The binder covered a largely nonpolar surface, formed by helices, strands and loops, on a Nudix hydrolase domain-containing protein from Planctomycetota. It was a 71-residue minibinder that met this target mainly through its third helix, flanked by its first and fourth.

Target sequence: MSIAQVEHILVVPTAEFRNLGYFQGFSPDAPRYLKHLLQPALISFRPRPEMEEDPSFKQLIPYVIFEYVDADGEAWVFQYVRGKGQGESRLHSKRSVGVGGHISSEDAAEHLSGNPYEEGMRRELDEEVEIGCEYEIECVGLINDDQNPVGQVHLGVVHRCRVVQPAVRPRESEIIEAGFVPVSQLLEELDRCETWSSICLQALYG

Starting binder: DLEEAVLLQAALEAGNEDEVRAALEAVESMPDDDRVSVVIHFNIAVWSLEVSGELSESMQEIVDEFRRRLQ

In silico complex, binder last:
């Protein structure tokens, strides 16, 4: 987060998202939404501070979860808790399973020989975690949460990163707890999760 | 520059390989600032087709060749 820096981040019009079929929560139909929303006439790169307060646009956010399946076939998901950040979140330290952030035009302009979404997602992953094994990533759906002001300005693009070993470690000092937890336990504790994490876990594993 | 990105996306969606090649050649001759903007939109349009499973192998080869020329 940089208060002094104005990034231009990838957004799509909220009205166009709604016209494609409104949903609250999770949709596995990401290809249909993204095919339409990513048209040049609909996308734009806009100043992030303005977009944080303008629900007529949704900021397109990669949201990567890490899944490890053990020898018995049980799924484990990487989770973490932030202990330093938003003041109130310290008292209500919420679990998150997703890693991601914004796609900026500045990053896209520096990486013209490839997919700017993937480059931005990879940059966010590299900043947040160390992945110590082979993995495969796939898009599995979208998250929309209009039940709070932060959610009203974001559209999550959910990726499942399947790691061959439970070897994901946080890079940030603000992370006070991290590690892989059995999905069965996470599902019993959804009320401890941030909203997007709860939506994602319920949709993919519930 | 938006017009060029829209036309290129339409050619991609139609699967018209000759139009895509011609449009990408035209993009290479643009002024730098215009070219960067069109290429960013092009890369997003390609991604959209990849996500939807609508990017043919032969079109992917055209895209890869163009990207190598950007090096």
């Amino acid at each position: 987060m940089s208060i002094a820096q104005v990034e231009h981040i990838l957004v799509v019009p909220t009205a166009e998202f709604r016209n494609l079929g409104y949903f609250q929560g999770f949709s596995p139909d990401a290809p249909r939404y993204l095919k339409h929303l990513l048209q040049p006439a609909l996308i734009s790169f806009r100043p992030r501070p303005e977009m944080e307060e303008d629900p007529s646009f949704k900021q397109l956010i990669p949201y990567v979860i890490f899944e490890y399946v053990d020898a018995d076939g049980e799924a484990w998901v990487f989770q973490y808790v932030r202990g330093k950040g938003q003041g109130e979140s310290r008292l209500h330290s919420k679990r998150s399973v997703g890693v991601g952030g914004h796609i900026s035009s500045e990053d896209a302009a520096e990486h013209l020989s490839g997919n700017p979404y993937e480059e931005g997602m990879r940059r966010e992953l590299d900043e947040e975690v160390e992945i110590g094994c082979e993995y495969e990533i796939e898009c599995v759906g979208l998250i929309n949460d209009d039940q709070n002001p932060v959610g009203q300005v974001h559209l999550g693009v959910v990726h499942r990163c399947r790691v061959v070993q439970p070897a994901v470690r946080p890079r940030e000092s603000e992370i006070i707890e991290a590690g892989f937890v059995p999905v069965s336990q996470l599902l019993e504790e959804l009320d401890r999760c941030e909203t997007w994490s709860s939506i994602c876990l319920q949709a993919l594993y519930g | 520059d938006l017009e060029e990105a829209v036309l290129l996306q339409a050619a991609l969606e139609a699967g018209n390989e000759d139009e895509v090649r011609a449009a990408l050649e035209a993009v290479e001759s643009m002024p730098d600032d215009d070219r960067v903007s069109v290429v960013i939109h092009f890369n997003i349009a390609v991604w959209s087709l990849e996500v939807s499973g609508e990017l043919s192998e032969s079109m992917q080869e055209i895209v890869d060749e163009f990207r190598r020329r950007l090096q």

All structures and outcomes here were predicted by computer, and none was tested experimentally. Each candidate made substitutions in the running best binder, initially the starting one.

## Candidate 1

Q9->Y/I44->L was predicted to enhance affinity over the starting binder, and both substitutions were carried forward. In helix 1, Y9 lay against the target's Q39 and P40, as glutamine had. In helix 3, L44 kept the target's I43, F45 and P116 and traded L38 for L10. Leucine branches farther from the backbone than isoleucine and may have fitted this hydrophobic patch better, though neither substitution was tried alone.

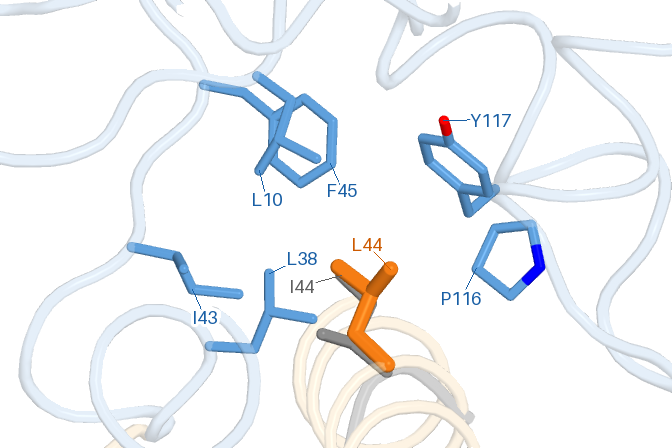
I44->L near the target's L10, I43, F45 and P116, with the old side chain gray, the new one orange and target residues blue. In every panel, a dashed line is a polar contact in that particular model; the description keeps to bonds found in a majority of the models.

## Candidate 2

Predicted binding after W47->R/E54->Q was greatly reduced, and the running best stayed. W47 in helix 3 had covered the target's L34, L38, N115 and Y117, while E54 in the following loop had formed a salt bridge with the target's K35. The variant could not be placed reliably, so its contacts were unknown. Losing a broad aromatic surface and a charge pair together was a plausible cause.

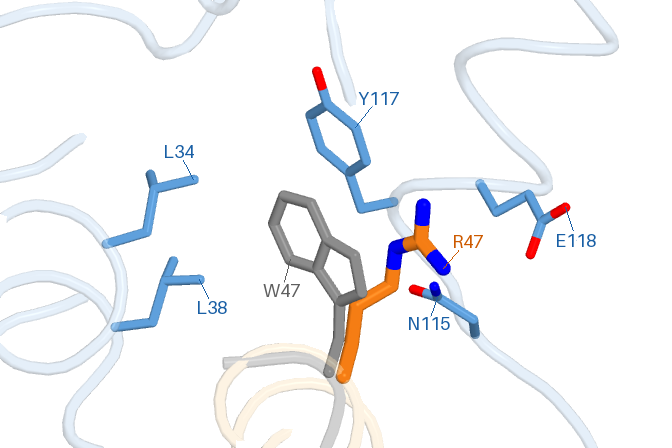
W47->R, laid onto the earlier design's pose, beside the target's L34, L38, N115 and Y117.

## Candidate 3

Following V36->M/Q71->S, modelled binding was weaker, and neither was kept. In helix 3, M36 met the target's A109 and L112 just as valine had. At the binder's C-terminus, the shorter serine lost glutamine's hydrogen bond to the target's S113 and only grazed it, which may have contributed.

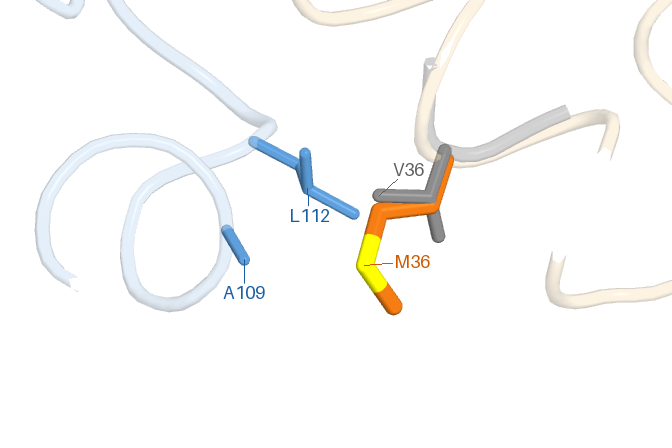
V36->M beside the target's A109 and L112.

## Candidate 4

V39->G/L44->V/R67->K was computed to bind far worse and was dropped. G39 in helix 3 nearly lost the target's L112. V44 picked up the target's L38 but no longer reached L10 or F45, and K67 in helix 4 lost the target's G114. Smaller side chains probably left gaps, and glycine also tends to destabilize helices.

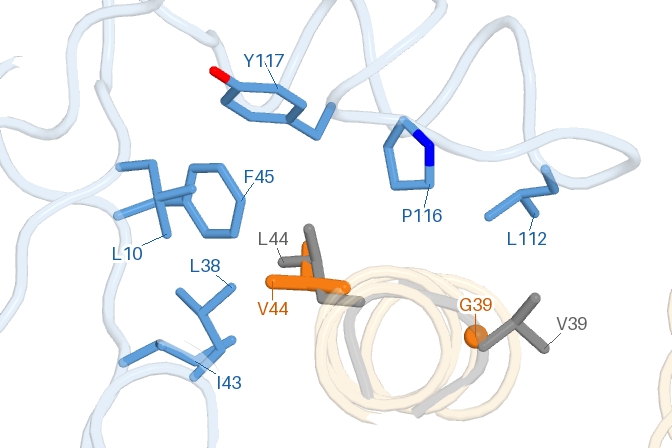
L44->V and V39->G with the target's L10, I43, F45, L112 and P116.

## Candidate 5

V39->E/L70->Y, compared with the running best, was predicted to reduce affinity sharply and was discarded. V39 and helix 4's L70 had both rested against the target's L112. Glutamate scarcely reached it, and tyrosine only brushed the neighboring S113. A charge and a bulky ring seemed poor replacements for aliphatic groups around this leucine.

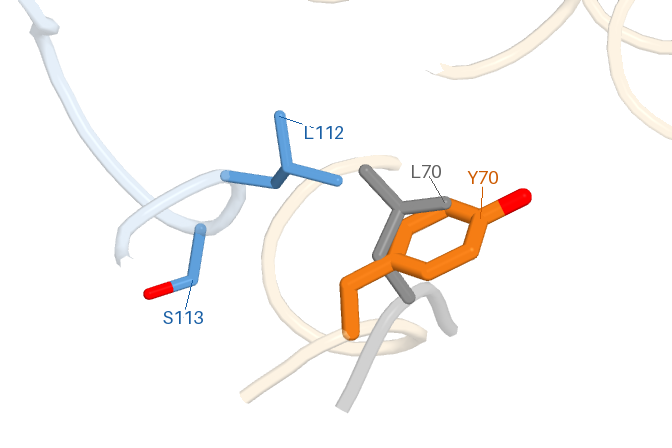
L70->Y near the target's L112 and S113.

## Candidate 6

Modelled binding after L2->F/V36->R/R67->F was much weaker, so the running best stood. F2 in helix 1 added the target's A41 to its P40 contact. R36, however, lost the target's A109, and F67 shifted from the target's G114 toward L112. The binder's V39 and I40 both lost that leucine, suggesting that the larger side chains had disturbed the local fit.

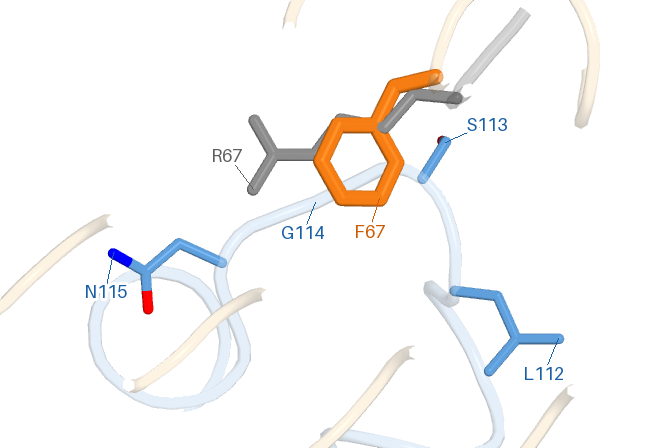
R67->F beside the target's L112, S113 and G114.

## Candidate 7

Following V6->Q/H41->Y, predicted binding was enhanced, and this became the running best. Q6 in helix 1 kept valine's contact with the target's A41. In helix 3, Y41 retained the target's P40 and I43 and also reached F45. The larger ring plausibly buried more nonpolar surface, although its effect was not separated from that of Q6.

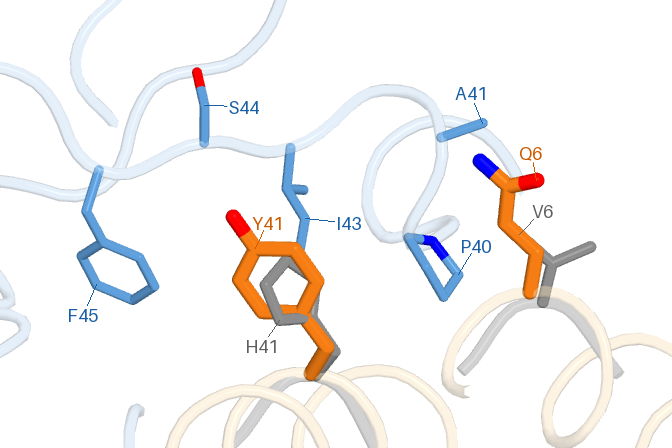
H41->Y and V6->Q beside the target's P40, A41, I43 and F45.

## Candidate 8

Q6->M/Y41->K/S48->H came out worse in predicted binding and was set aside. M6 made no lasting contact. K41 exchanged the ring's packing for a hydrogen bond to the backbone of the target's P40. H48 in helix 3 added the target's Q39 and a hydrogen bond to the K35 backbone. These polar gains apparently did not make up for the lost packing.

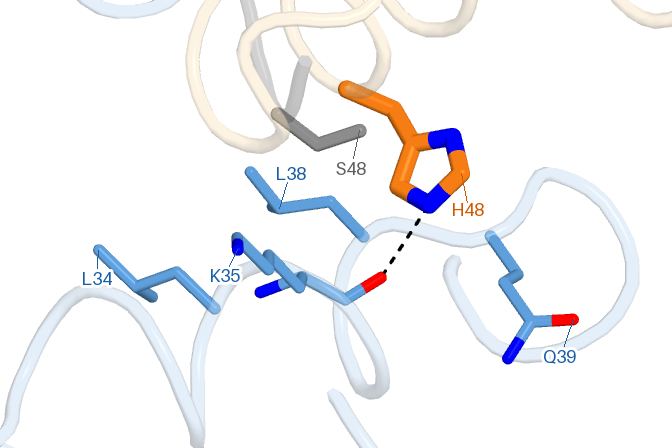
S48->H near the target's K35, L38 and Q39.

## Candidate 9

V36->R/L70->I was predicted to lower affinity relative to the running best and was not retained. Arginine again kept the target's L112 but lost A109, while I70 made only glancing contact with L112. Isoleucine is about as hydrophobic as leucine, so shape may have mattered here too.

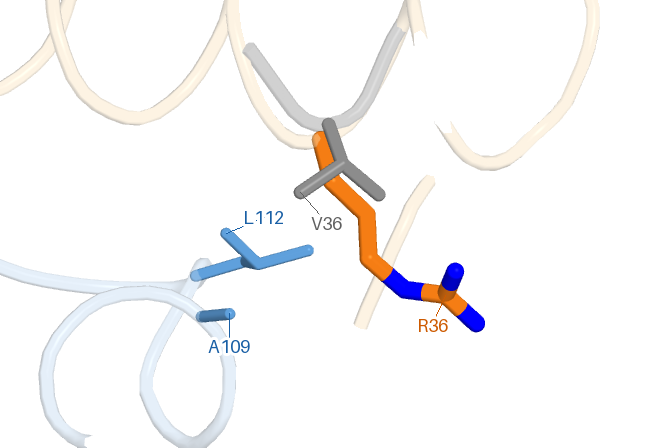
V36->R beside the target's A109 and L112.

## Candidate 10

Computed binding after I40->Q/L70->F fell steeply, leaving the running best in place. I40, central in helix 3, had touched the target's F45, A108, A109 and L112, whereas glutamine kept only F45 and A108. F70 hardly met the target's L112, and the binder's Q71 lost its hydrogen bond. A polar amide probably suited this nonpolar site poorly.

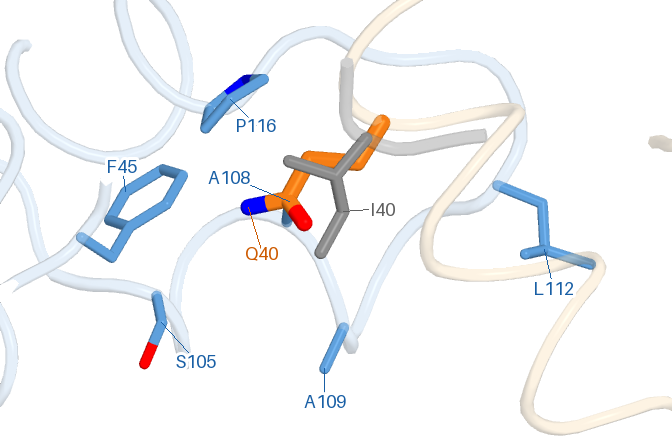
I40->Q among the target's F45, A108, A109 and L112.

## Candidate 11

Following Q6->K/Q71->M, predicted binding was essentially unaltered, and the running best was retained. K6 still touched the target's A41. M71 stayed against the target's S113 without glutamine's hydrogen bond, suggesting that this bond was dispensable if a long, flexible side chain remained.

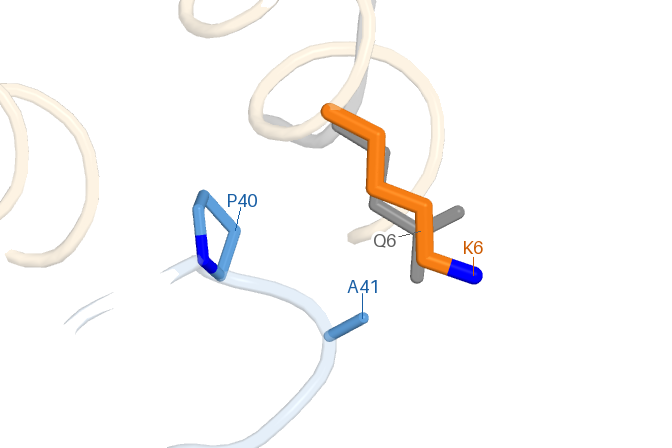
Q6->K beside the target's P40 and A41.

## Candidate 12

V36->Y/I40->S/S48->F was judged far worse in predicted binding and was dropped. Y36 hydrogen-bonded to the target's backbone at A108 and A109 but left L112, and S40 gave up nearly all of isoleucine's packing. F48 spread onto the target's A30, P31 and L34, while the binder's W47 lost L34 and L38. The new ring may have crowded out the tryptophan.

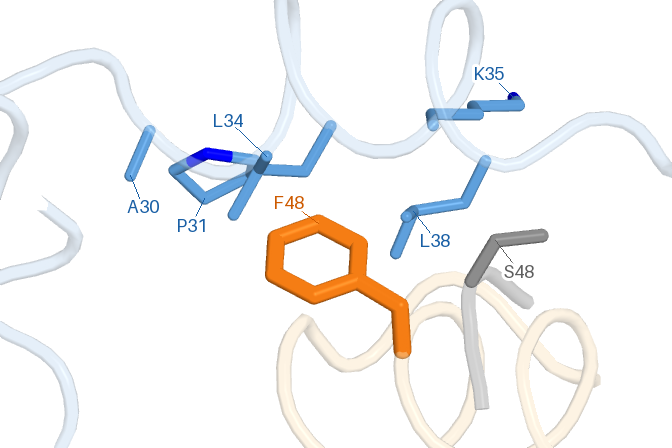
S48->F near the target's A30, P31, L34 and L38.

## Candidate 13

A5->S/E54->Q/R67->Q was expected to reduce affinity against the running best and was not adopted. S5 in helix 1 still touched the target's P40. Q54 replaced the salt bridge to the target's K35 with a neutral hydrogen bond, and Q67 lost the target's G114. Either loss could have mattered.

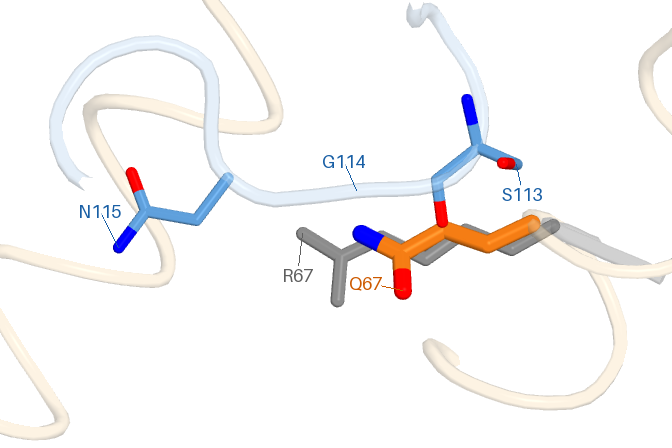
R67->Q beside the target's S113 and G114.

## Candidate 14

Predicted binding after A45->S/Q71->F was reduced, and both were discarded. Position 45 in helix 3 only skimmed the target's L38 and P40, before and after. F71 lost the hydrogen bond to the target's S113 and reached L112, which the binder's L70 then lost. The ring may simply have displaced a useful contact.

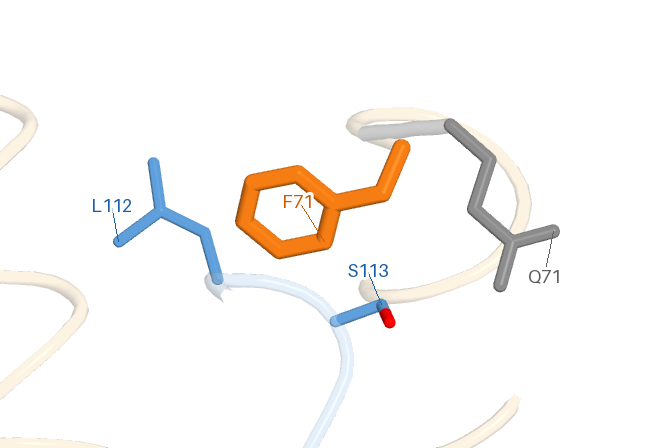
Q71->F beside the target's L112 and S113.

## Candidate 15

Following L2->V/N16->D/V51->L, modelled binding was stronger, and all were carried forward. V2 moved from the target's P40 to A41, and loop position 16 stayed outside the interface. L51 in helix 3 kept the target's L34 but lost P31. The substituted residues' contacts did not explain the gain, though the binder's Q6 now hydrogen-bonded to the target's Q39 and A41 backbone.

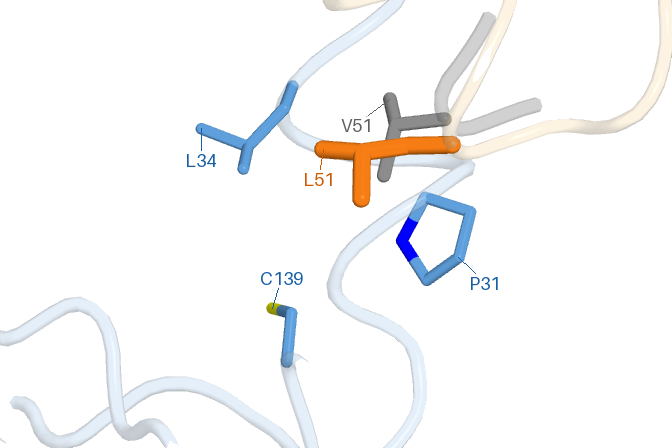
V51->L near the target's P31, L34 and C139.

## Candidate 16

F42->M/N43->M/E54->D was computed to bind better and became the running best. In helix 3, position 42 made no sustained contact either way. M43 gave up asparagine's hydrogen bonds to the target's L112 and G114 backbone but stayed against G114 and P116. D54 preserved the salt bridge to the target's K35. The binder's I40 gained the target's P116, and L44 gained Y117, so closer central packing may have outweighed contacts lost around the binder's C-terminus.

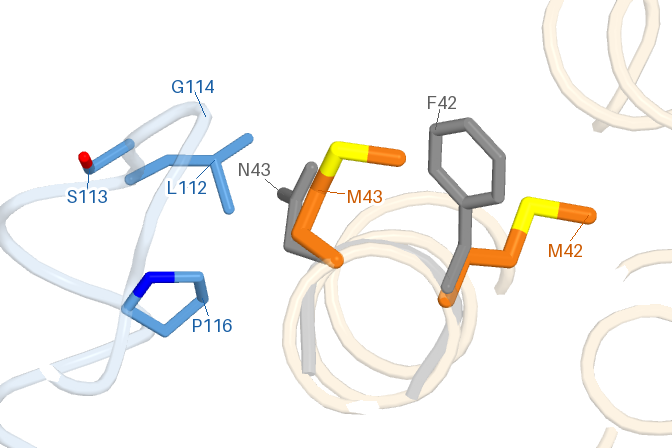
N43->M and F42->M with the target's L112, G114 and P116.

## Candidate 17

E13->F/L44->I, compared with the running best, was predicted to weaken affinity and was not kept. F13 in helix 1 touched the target's H36 in place of a salt bridge with K35. I44 gained the target's L38 but lost Y117. This fitted a preference for leucine, although the missing charge could equally have been responsible.

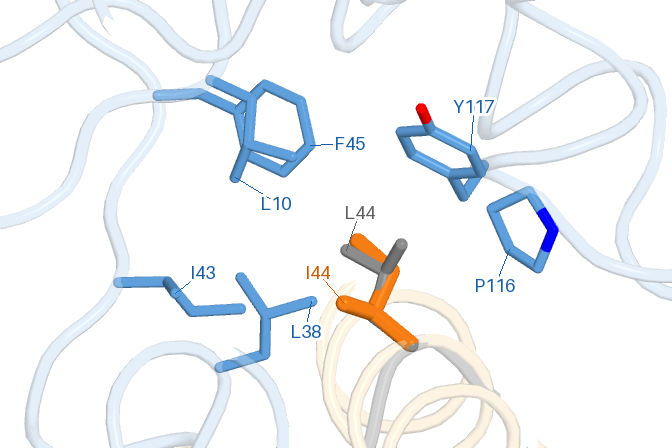
L44->I among the target's L10, L38, I43, F45, P116 and Y117.

## Candidate 18

Modelled binding after A5->G/L51->F was greatly reduced, and neither was retained. G5 almost lost the target's P40. L51 by now touched the target's P31, L34 and C139, and phenylalanine added A30. However, the binder's E13, M43 and L44 lost contact with the target's K35, G114 and Y117, respectively. The ring may have shifted helix 3, or glycine may have loosened helix 1.

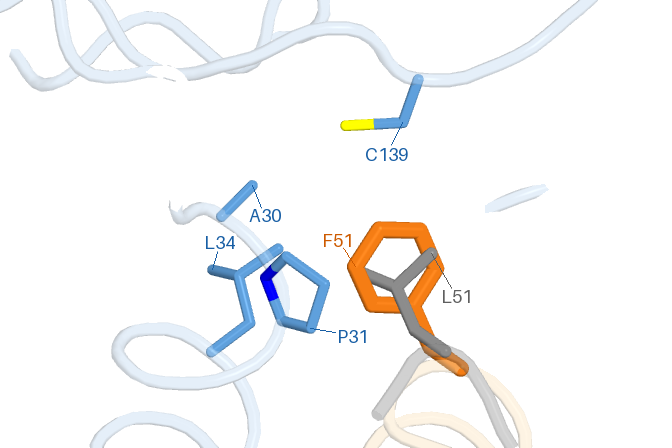
L51->F beside the target's A30, P31, L34 and C139.

## What the target favored

The best design overall was candidate 16, confidently modelled and predicted to bind far better than the start. It carried L2->V/V6->Q/Q9->Y/N16->D/H41->Y/F42->M/N43->M/I44->L/V51->L/E54->D.

Final binder: DVEEAQLLYAALEAGDEDEVRAALEAVESMPDDDRVSVVIYMMLAVWSLELSGDLSESMQEIVDEFRRRLQ

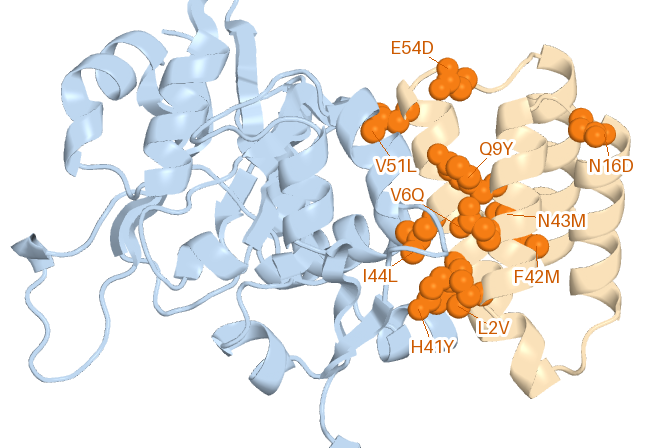
The whole final complex, with the target pale blue, the binder pale orange and side chains that differ from the start as orange spheres.

Because substitutions always came in groups, preferences at single positions were inferences. The predictions favored a hydrophobic face on helix 3, with I40, Y41, M43 and L44 over the patch around the target's I43, F45 and P116. At one end, they favored compact V36 and V39 against the target's L112. At the other, they favored a broad aromatic W47, a small S48 and an aliphatic L51 near the target's L34 and L38.

Around the edge, the favored binder placed A5 and Y9 against the target's P40, with Q6 hydrogen-bonding nearby. Acidic side chains at binder positions 13 and 54 paired with the target's K35, and the long R67 reached the target's G114.

The predictions argued against glycine at helical contacts, polar or charged replacements at binder positions 39, 40 and 47, and removing the acids near the target's K35. They also disfavored new rings at binder positions 36, 48, 51, 67, 70 and 71, where any added contacts came with losses elsewhere.